The target is a DUF3783 domain-containing protein from Lachnospiraceae.

Target sequence: MKETVLVFNLTDKAMKLKLEQTLFPYHVRLKKVLLSDYNKTLGTILGLSEEEDSKPEPYAGGELDSPMLIFAGIADNKLNLMLQGLRNAKVTIAHKAILTPTNIGWTPLACFEELNREHEALHQNK

Starting nanobody, numbered sequentially along the chain: QVQLQESGGGLVQAGGSLRLSCAASGRTFRIIEMGWFRQAPGTEREFVAAIRTSSGRTYYADSVKGRFTISIDKAKNTVYLQMNSLKPEDTAVYYCAAITLDDDYNVYTYWGQGTQVTVSS

Predicted complex (target, then binder):
Amino acid sequence: MKETVLVFNLTDKAMKLKLEQTLFPYHVRLKKVLLSDYNKTLGTILGLSEEEDSKPEPYAGGELDSPMLIFAGIADNKLNLMLQGLRNAKVTIAHKAILTPTNIGWTPLACFEELNREHEALHQNK
Amino acid sequence: QVQLQESGGGLVQAGGSLRLSCAASGRTFRIIEMGWFRQAPGTEREFVAAIRTSSGRTYYADSVKGRFTISIDKAKNTVYLQMNSLKPEDTAVYYCAAITLDDDYNVYTYWGQGTQVTVSS
Repeated sequence: MKETVLVFNLTDKAMKLKLEQTLFPYHVRLKKVLLSDYNKTLGTILGLSEEEDSKPEPYAGGELDSPMLIFAGIADNKLNLMLQGLRNAKVTIAHKAILTPTNIGWTPLACFEELNREHEALHQNK
Repeated sequence: QVQLQESGGGLVQAGGSLRLSCAASGRTFRIIEMGWFRQAPGTEREFVAAIRTSSGRTYYADSVKGRFTISIDKAKNTVYLQMNSLKPEDTAVYYCAAITLDDDYNVYTYWGQGTQVTVSS
């Protein structure tokens, strides 16, 4: 699959520029996900699954509470370098995940909510 | 850091059963998912099964649904793969994987070294 970073709810122009500049050397596709596509699974958004219906209703719910990044098809060592670059550039996007067989079938909202639950649990154990 | 140690592989006749174990050690409270992948010679590594540690929700590849069961013993930080009704097509090296979330919300994947499962016809 093509190496891709899905970008959700990133409207801050300065942060968007930092993200783009930081990830440019890695030659990955940056795909901005439209809110109307949140009715699709991550796999469908990435073009890894055929669309289920020819005329699905667009998503009409609310936006995520903060930005989210999904890293798809990127080798672990390359991903680690990308993540270090984002930290060094002070790209402060807290909700990051890799595409997995588990979450490929989730919608963006379902994925975001699971990341929130995981982040809450991690901090409570401290 | 998380370390993973698989065990339970071996040779079994078609139709038989095996139980694989994967013990996790280190910073195990950061683990959010554990699972199994497998790779036969000349093929790409493929997903077998996974379990989300907080919810207990499980996921299976279509090729193993109904035959394999993933479970977790949180007290032992150990995930199990019960493999029933084994077929020669299940022959592969089986790898344990763990996905972790660190304090800066970065995601890391850790892999075990693998355990061989061979199913004879």

Every structure and effect described here is a computational prediction about the binding interface, not a measurement.

The first trial makes two replacements in the binder: I32→W in CDR1 and N106→S in CDR3. I32 rests against the target's E118, and N106 against its L83. On a quick pass, the pair is predicted to hurt binding badly. No reliable pose emerges, so neither replacement can be blamed individually, and the starting design remains the current lead.

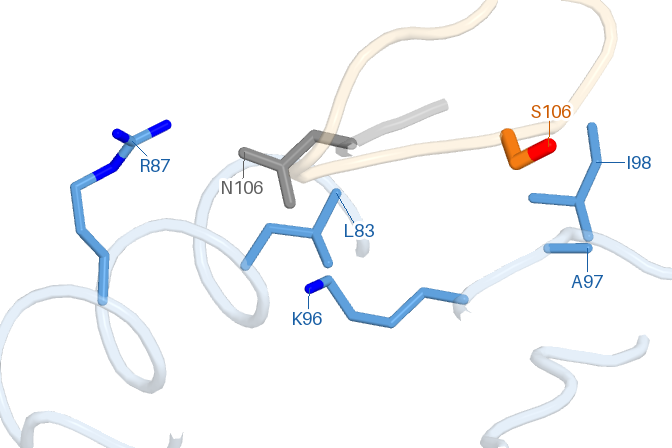
N106→S overlaid on the earlier pose near target L83 and R87, with the old side chain gray, the new one orange and target residues blue. Dashes in these pictures mark polar contacts in a single prediction; only those that persist from model to model count as bonds in the text.

Next comes Y108→N in CDR3, where the tyrosine lies against N80 on a target helix. This variant probably binds worse, according to the prediction. The asparagine only grazes target D76 and N80. Binder E33 gains hydrogen bonds, but I32, F37 and R52 lose packing. The smaller side chain likely cannot cover the surface the ring did, and Y108 stays.

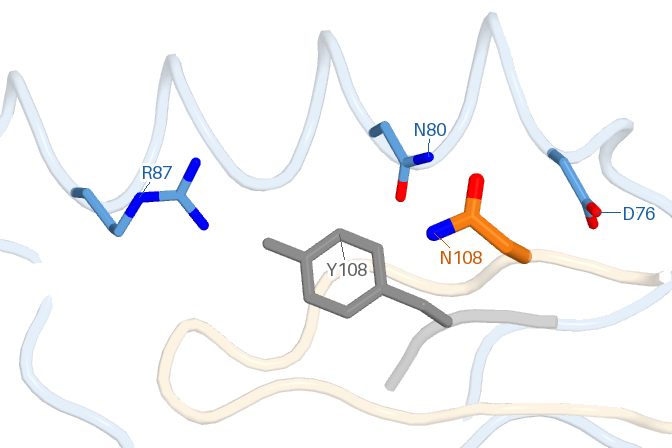
Y108→N beside target D76, N80 and R87.

The third trial, N106→R, changes the residue touching target L83. Predicted affinity stays about the same. The pose shifts, and the arginine reaches target A97 and L115 and forms a salt bridge with E118. Binder F37, I99 and L101 lose contacts, which may cancel the gain. The current lead is unchanged.

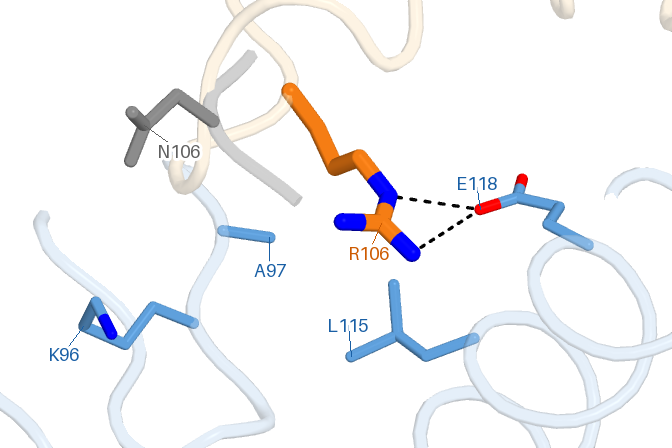
N106→R near target A97, L115 and E118, with the old binder overlaid on the new pose.

The following trial combines R30→W, I32→L, R52→K and Y108→L. These binder residues touch target L122, E118, E114 and N80, respectively, and R52, in CDR2, forms salt bridges with both glutamates. The model suggests far lower affinity. It finds no dependable pose, and the set is dropped. Lysine keeps arginine's charge but offers fewer hydrogen bonds, one possible cause among several.

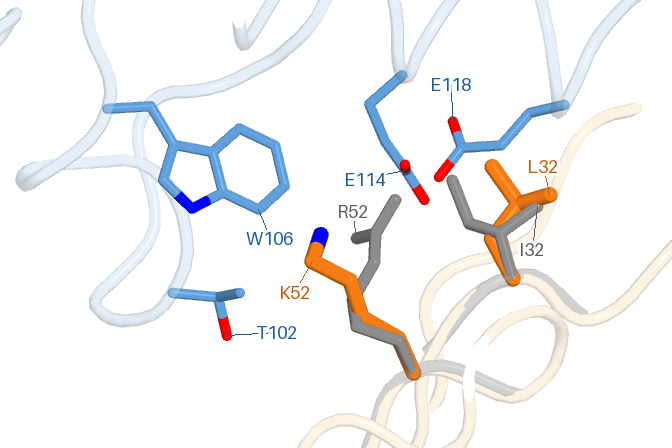
R52→K and I32→L overlaid on the earlier pose near target E114 and E118.

Now I32→E accompanies I99→L. I32 contacts target E118, while I99, in CDR3, packs against T100 in a target loop. The predicted direction for binding is steeply downward. The model cannot place the variant with confidence, and it is discarded. Glutamate beside glutamate could repel, though the leucine may also contribute.

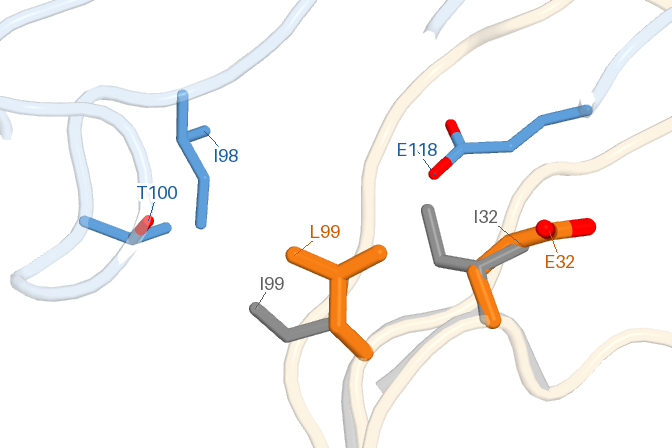
I99→L and I32→E overlaid on the earlier pose near target I98, T100 and E118.

R52→Q and Y108→E alter the binder's partners for the target's E114/E118 pair and N80. At first look, they are predicted to weaken binding severely. No trustworthy pose results, and neither is kept. Glutamine cannot form salt bridges, which plausibly matters against this acidic helix, but its effect is not isolated.

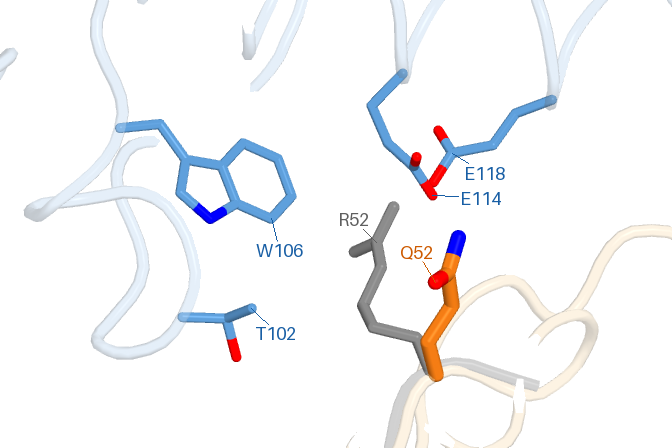
R52→Q overlaid on the earlier pose near target E114 and E118.

I99→Q is tried alone, at the contact with target T100. The variant is expected to bind far worse. With no settled pose, the current lead stands. Since the leucine variant also fared poorly, this spot may need isoleucine's branched shape as well as its hydrophobicity.

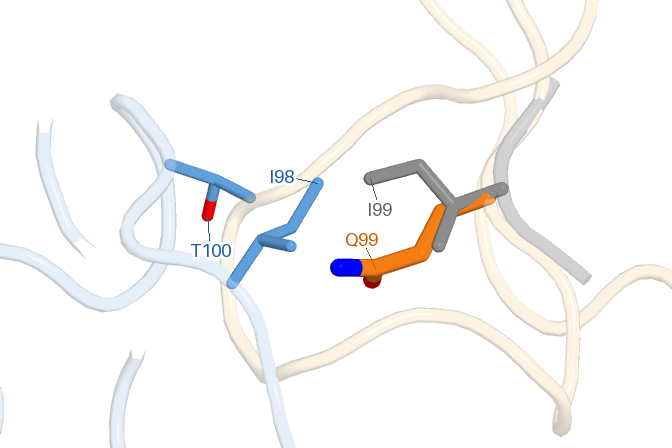
I99→Q overlaid on the earlier pose near target I98 and T100.

The next trial pairs D104→S with Y105→K in CDR3. D104 forms a salt bridge with target R87, and Y105 leans on target A94 and H119. Together they lower predicted affinity sharply. The complex is too uncertain to interpret, and both are dropped. Losing an acid and adding a base might make the loop less welcome near R87.

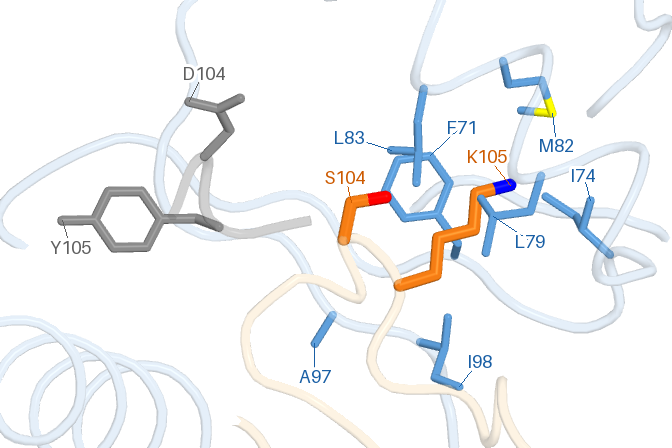
Y105→K and D104→S overlaid on the earlier pose near target L83, A97 and I98.

N106→A trims the side chain that meets target L83. The model puts affinity far below that of the current lead, which is retained. No convincing pose appears. Arginine is tolerated here while the alanine and serine variants are not, suggesting a need for a polar side chain with some reach.

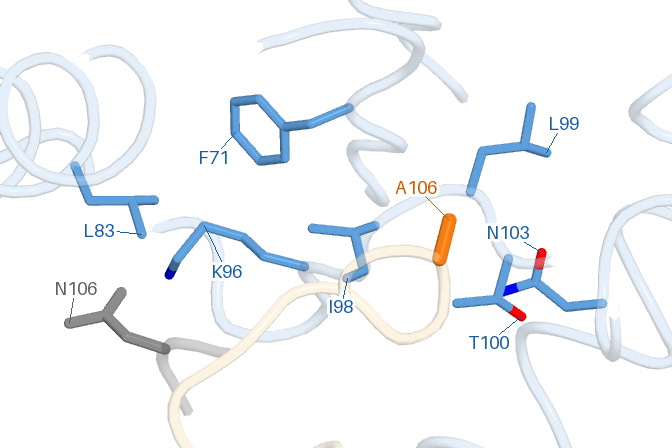
N106→A overlaid on the earlier pose near target L83, K96 and I98.

A broader CDR3 trial makes D103→P, D104→G, Y105→G and Y108→N. The binder's aspartates form salt bridges with target K126 and R87, while its tyrosines touch A94, H119 and N80. In sum, predicted binding falls steeply. There is no credible pose, and the set is rejected. Removing so many contacts while changing backbone flexibility may leave the loop poorly anchored.

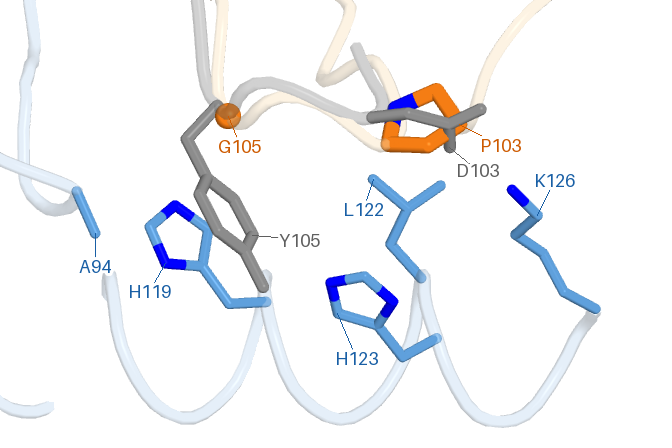
Y105→G and D103→P overlaid on the earlier pose near target A94, H119 and K126.

S54→G in CDR2 comes with Y105→T. S54 just brushes target E114, and Y105 contacts target A94 and H119. A quick pass predicts much weaker binding. Without a reliable pose, the contacts offer no explanation, and the current lead holds.

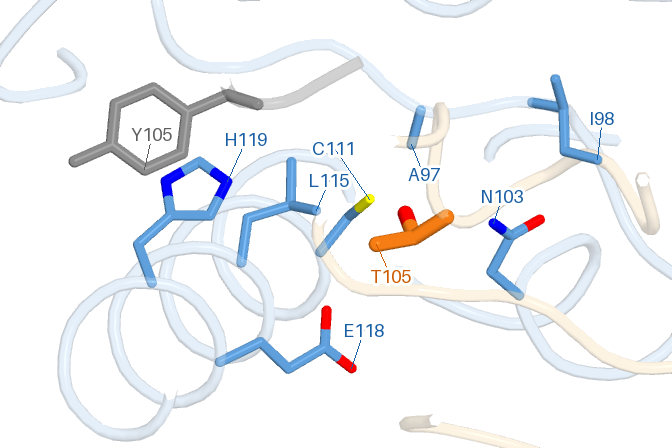
Y105→T overlaid on the earlier pose near target L115, E118 and H119.

The next trial combines Y59→N in CDR2 with Y105→G, N106→R and V107→H. Y59 packs against target T102 and hydrogen-bonds to W106. The other three touch, in order, the target's A94/H119 pair, L83 and strand residue I98. This variant probably binds better, by the model's estimate, and becomes the current lead.

In the shifted pose, binder N59 hydrogen-bonds to the backbone of target P101, and G105 has no steady contact. Binder R106 meets target N80 and hydrogen-bonds to Q84, despite the like charge of R87 nearby, while H107 covers target A97 and I98. Binder E33 and R52 gain hydrogen bonds to target T100, though R52 loses its salt bridge with E114. The gain may come from this reseating as a whole, since no single replacement can be credited.

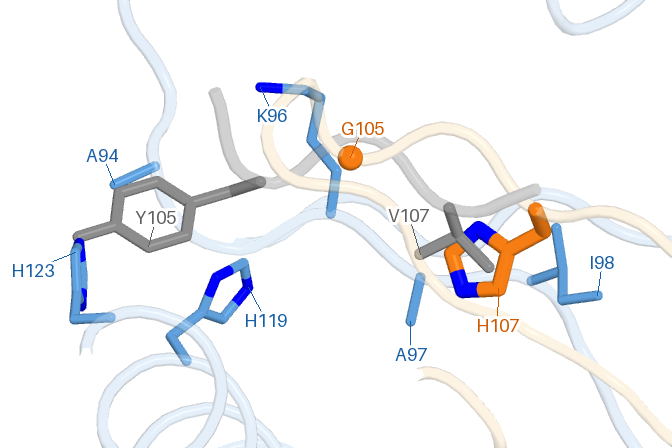
Y105→G and V107→H near target A97, I98 and H119.

On this new background come L101→A and D103→N. Binder L101 now packs against L122 on a target helix, while D103 has no lasting contact. The pair cuts predicted affinity drastically. No firm pose is found, and both are discarded. Lost hydrophobic contact with L122 is a plausible but unisolated cause.

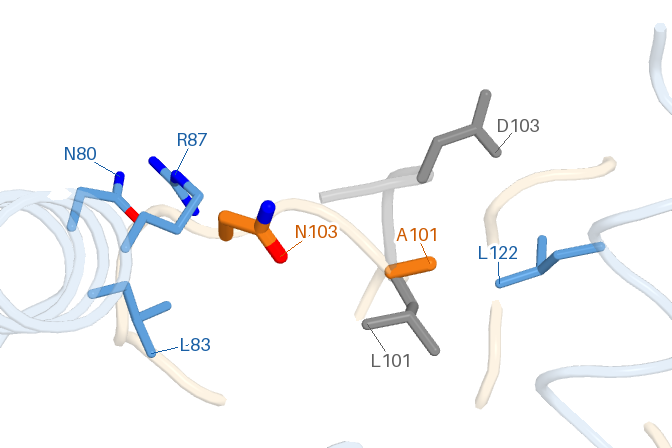
L101→A and D103→N overlaid on the earlier pose near target R87 and L122.

A50→F and R57→V change CDR2 residues that rest on target P101 and W106, respectively. The model suggests that affinity ends up far lower. The pose is uncertain, and neither is kept. Phenylalanine may crowd the proline, or valine may be too short to cover the tryptophan.

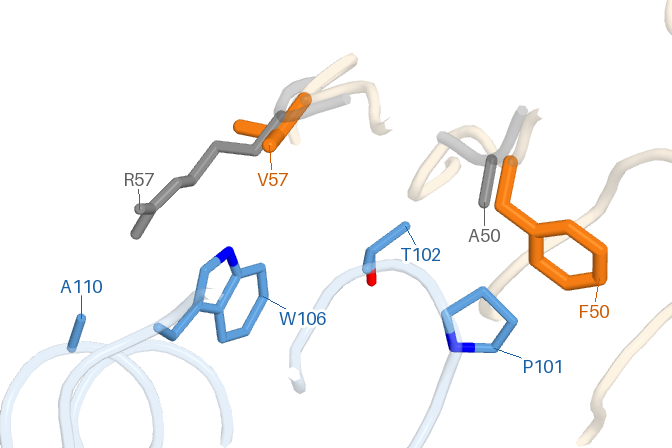
R57→V and A50→F near target P101 and W106.

F29→L in CDR1 is paired with S54→D. F29 skims target L122 and N125, and S54 lightly touches target E114, R117 and E118. The computed trend in binding is sharply downward. No dependable pose forms, and the current lead stays. An aspartate facing two glutamates could be repelled, although F29 may matter too.

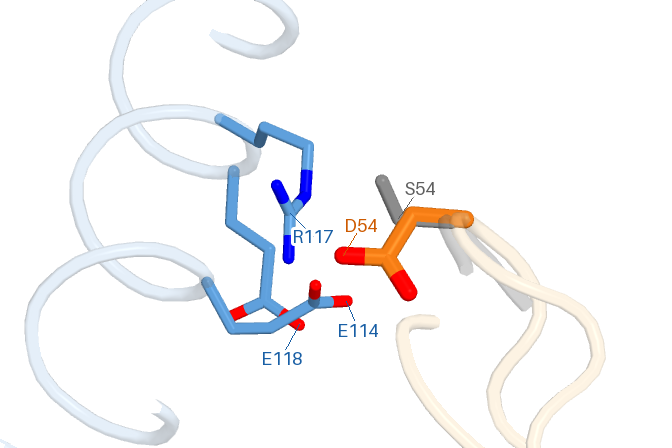
S54→D overlaid on the earlier pose near target E114, R117 and E118.

Another trial joins F29→I, I51→L, R52→K and G105→T. F29 and I51 only graze the target, and G105 makes no steady contact. R52 hydrogen-bonds to target T100 and T102, packs against W106 and E114, and forms a salt bridge with E118. On first inspection, predicted binding suffers greatly. The variant lacks a reliable pose and is dropped. Lysine may be unable to sustain arginine's network, but R52 is never changed alone.

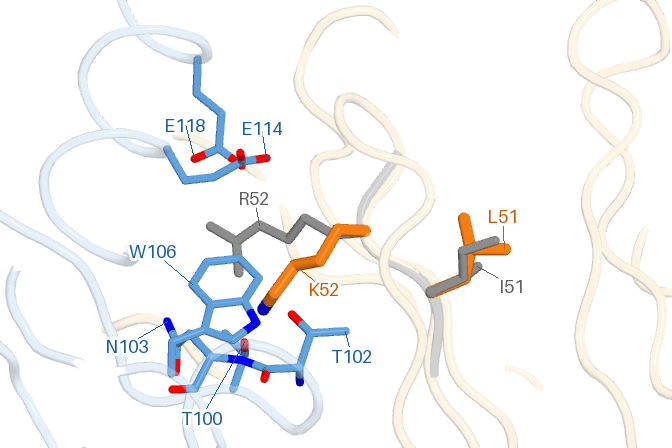
R52→K and I51→L overlaid on the earlier pose near target T100, T102 and E118.

Next are T53→W in CDR2 and L101→Y. T53 has no persistent target contact, and L101 packs against target L122. The variant is predicted to bind far better and becomes the current lead. Y101 still meets L122, while W53 makes no steady contact. Binder H107 gives up target A97 but gains L79 and a backbone hydrogen bond to N80, and I32 and R52 each lose a contact. The aromatic rings may help shape the loops, though the contacts do not explain so large a gain.

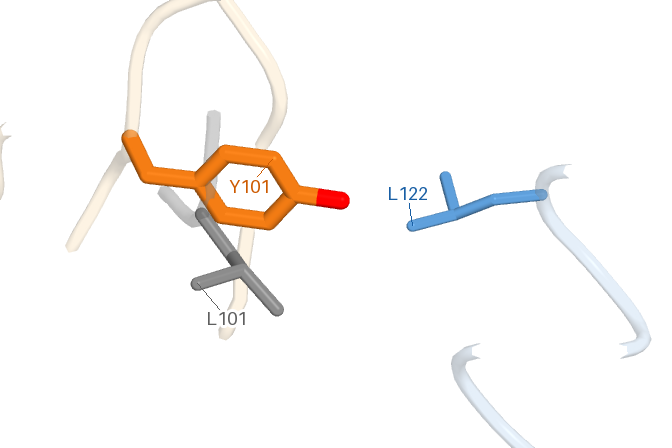
L101→Y beside target L122.

T28→D changes a CDR1 residue with no steady target contact. It raises predicted affinity and is kept. The aspartate does not engage the target either. Binder S54 gains hydrogen bonds to target E114 and E118, while R52 loses contacts with T100 and T102, so the benefit is probably indirect.

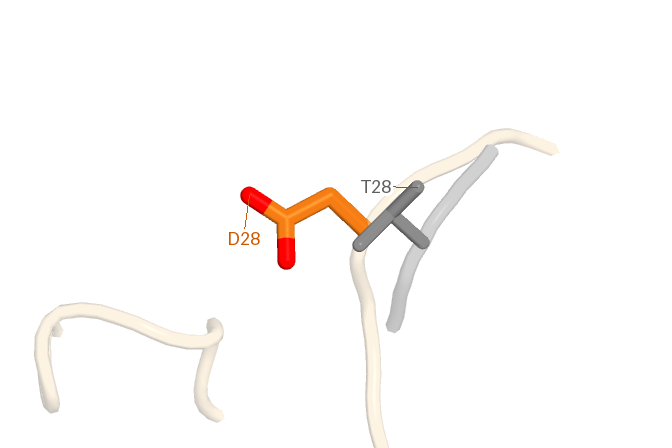
T28→D, with no target residue close enough to draw.

This design is the best overall, with a confidently modelled interface and far better predicted binding than the start. It carries T28→D, T53→W, Y59→N, L101→Y, Y105→G, N106→R and V107→H.

Final sequence: QVQLQESGGGLVQAGGSLRLSCAASGRDFRIIEMGWFRQAPGTEREFVAAIRWSSGRTNYADSVKGRFTISIDKAKNTVYLQMNSLKPEDTAVYYCAAITYDDDGRHYTYWGQGTQVTVSS

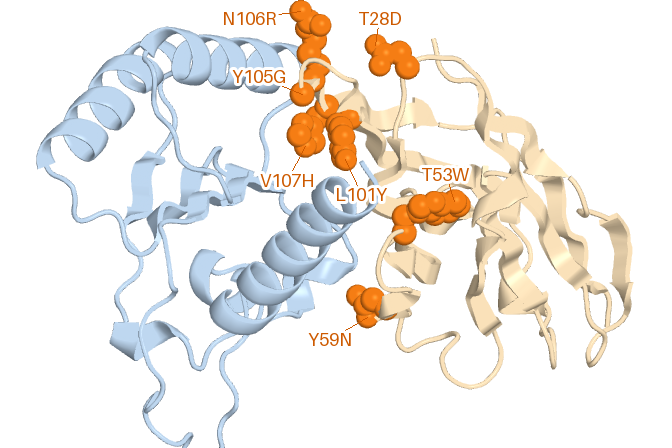
The final complex, with the target pale blue, the binder pale orange and changed side chains as orange spheres.

The predictions favor a binder that grips three parts of this target. Along target I98 to T102, they favor hydrophobic packing from binder I99, F47 and a small A50, with hydrogen bonds from E33 and N59. At target W106 and the acidic E114 and E118, they favor long, positive side chains, R52 and R57, supported by the hydroxyls of S54 and S55. At the helix bearing target D76, L79 and N80, they favor polar side chains that can also pack or hydrogen-bond, here binder R106, H107 and T109. Binder D28 and the aromatic pair W53 and Y101 are favored too, for less clear reasons.

The clearest things to avoid are glutamine at binder position 99, alanine at 106 and asparagine at 108, each tested alone on the starting design. With less certainty, the predictions also argue against replacing R52, placing acids opposite the target's glutamates, enlarging A50 or shrinking position 101.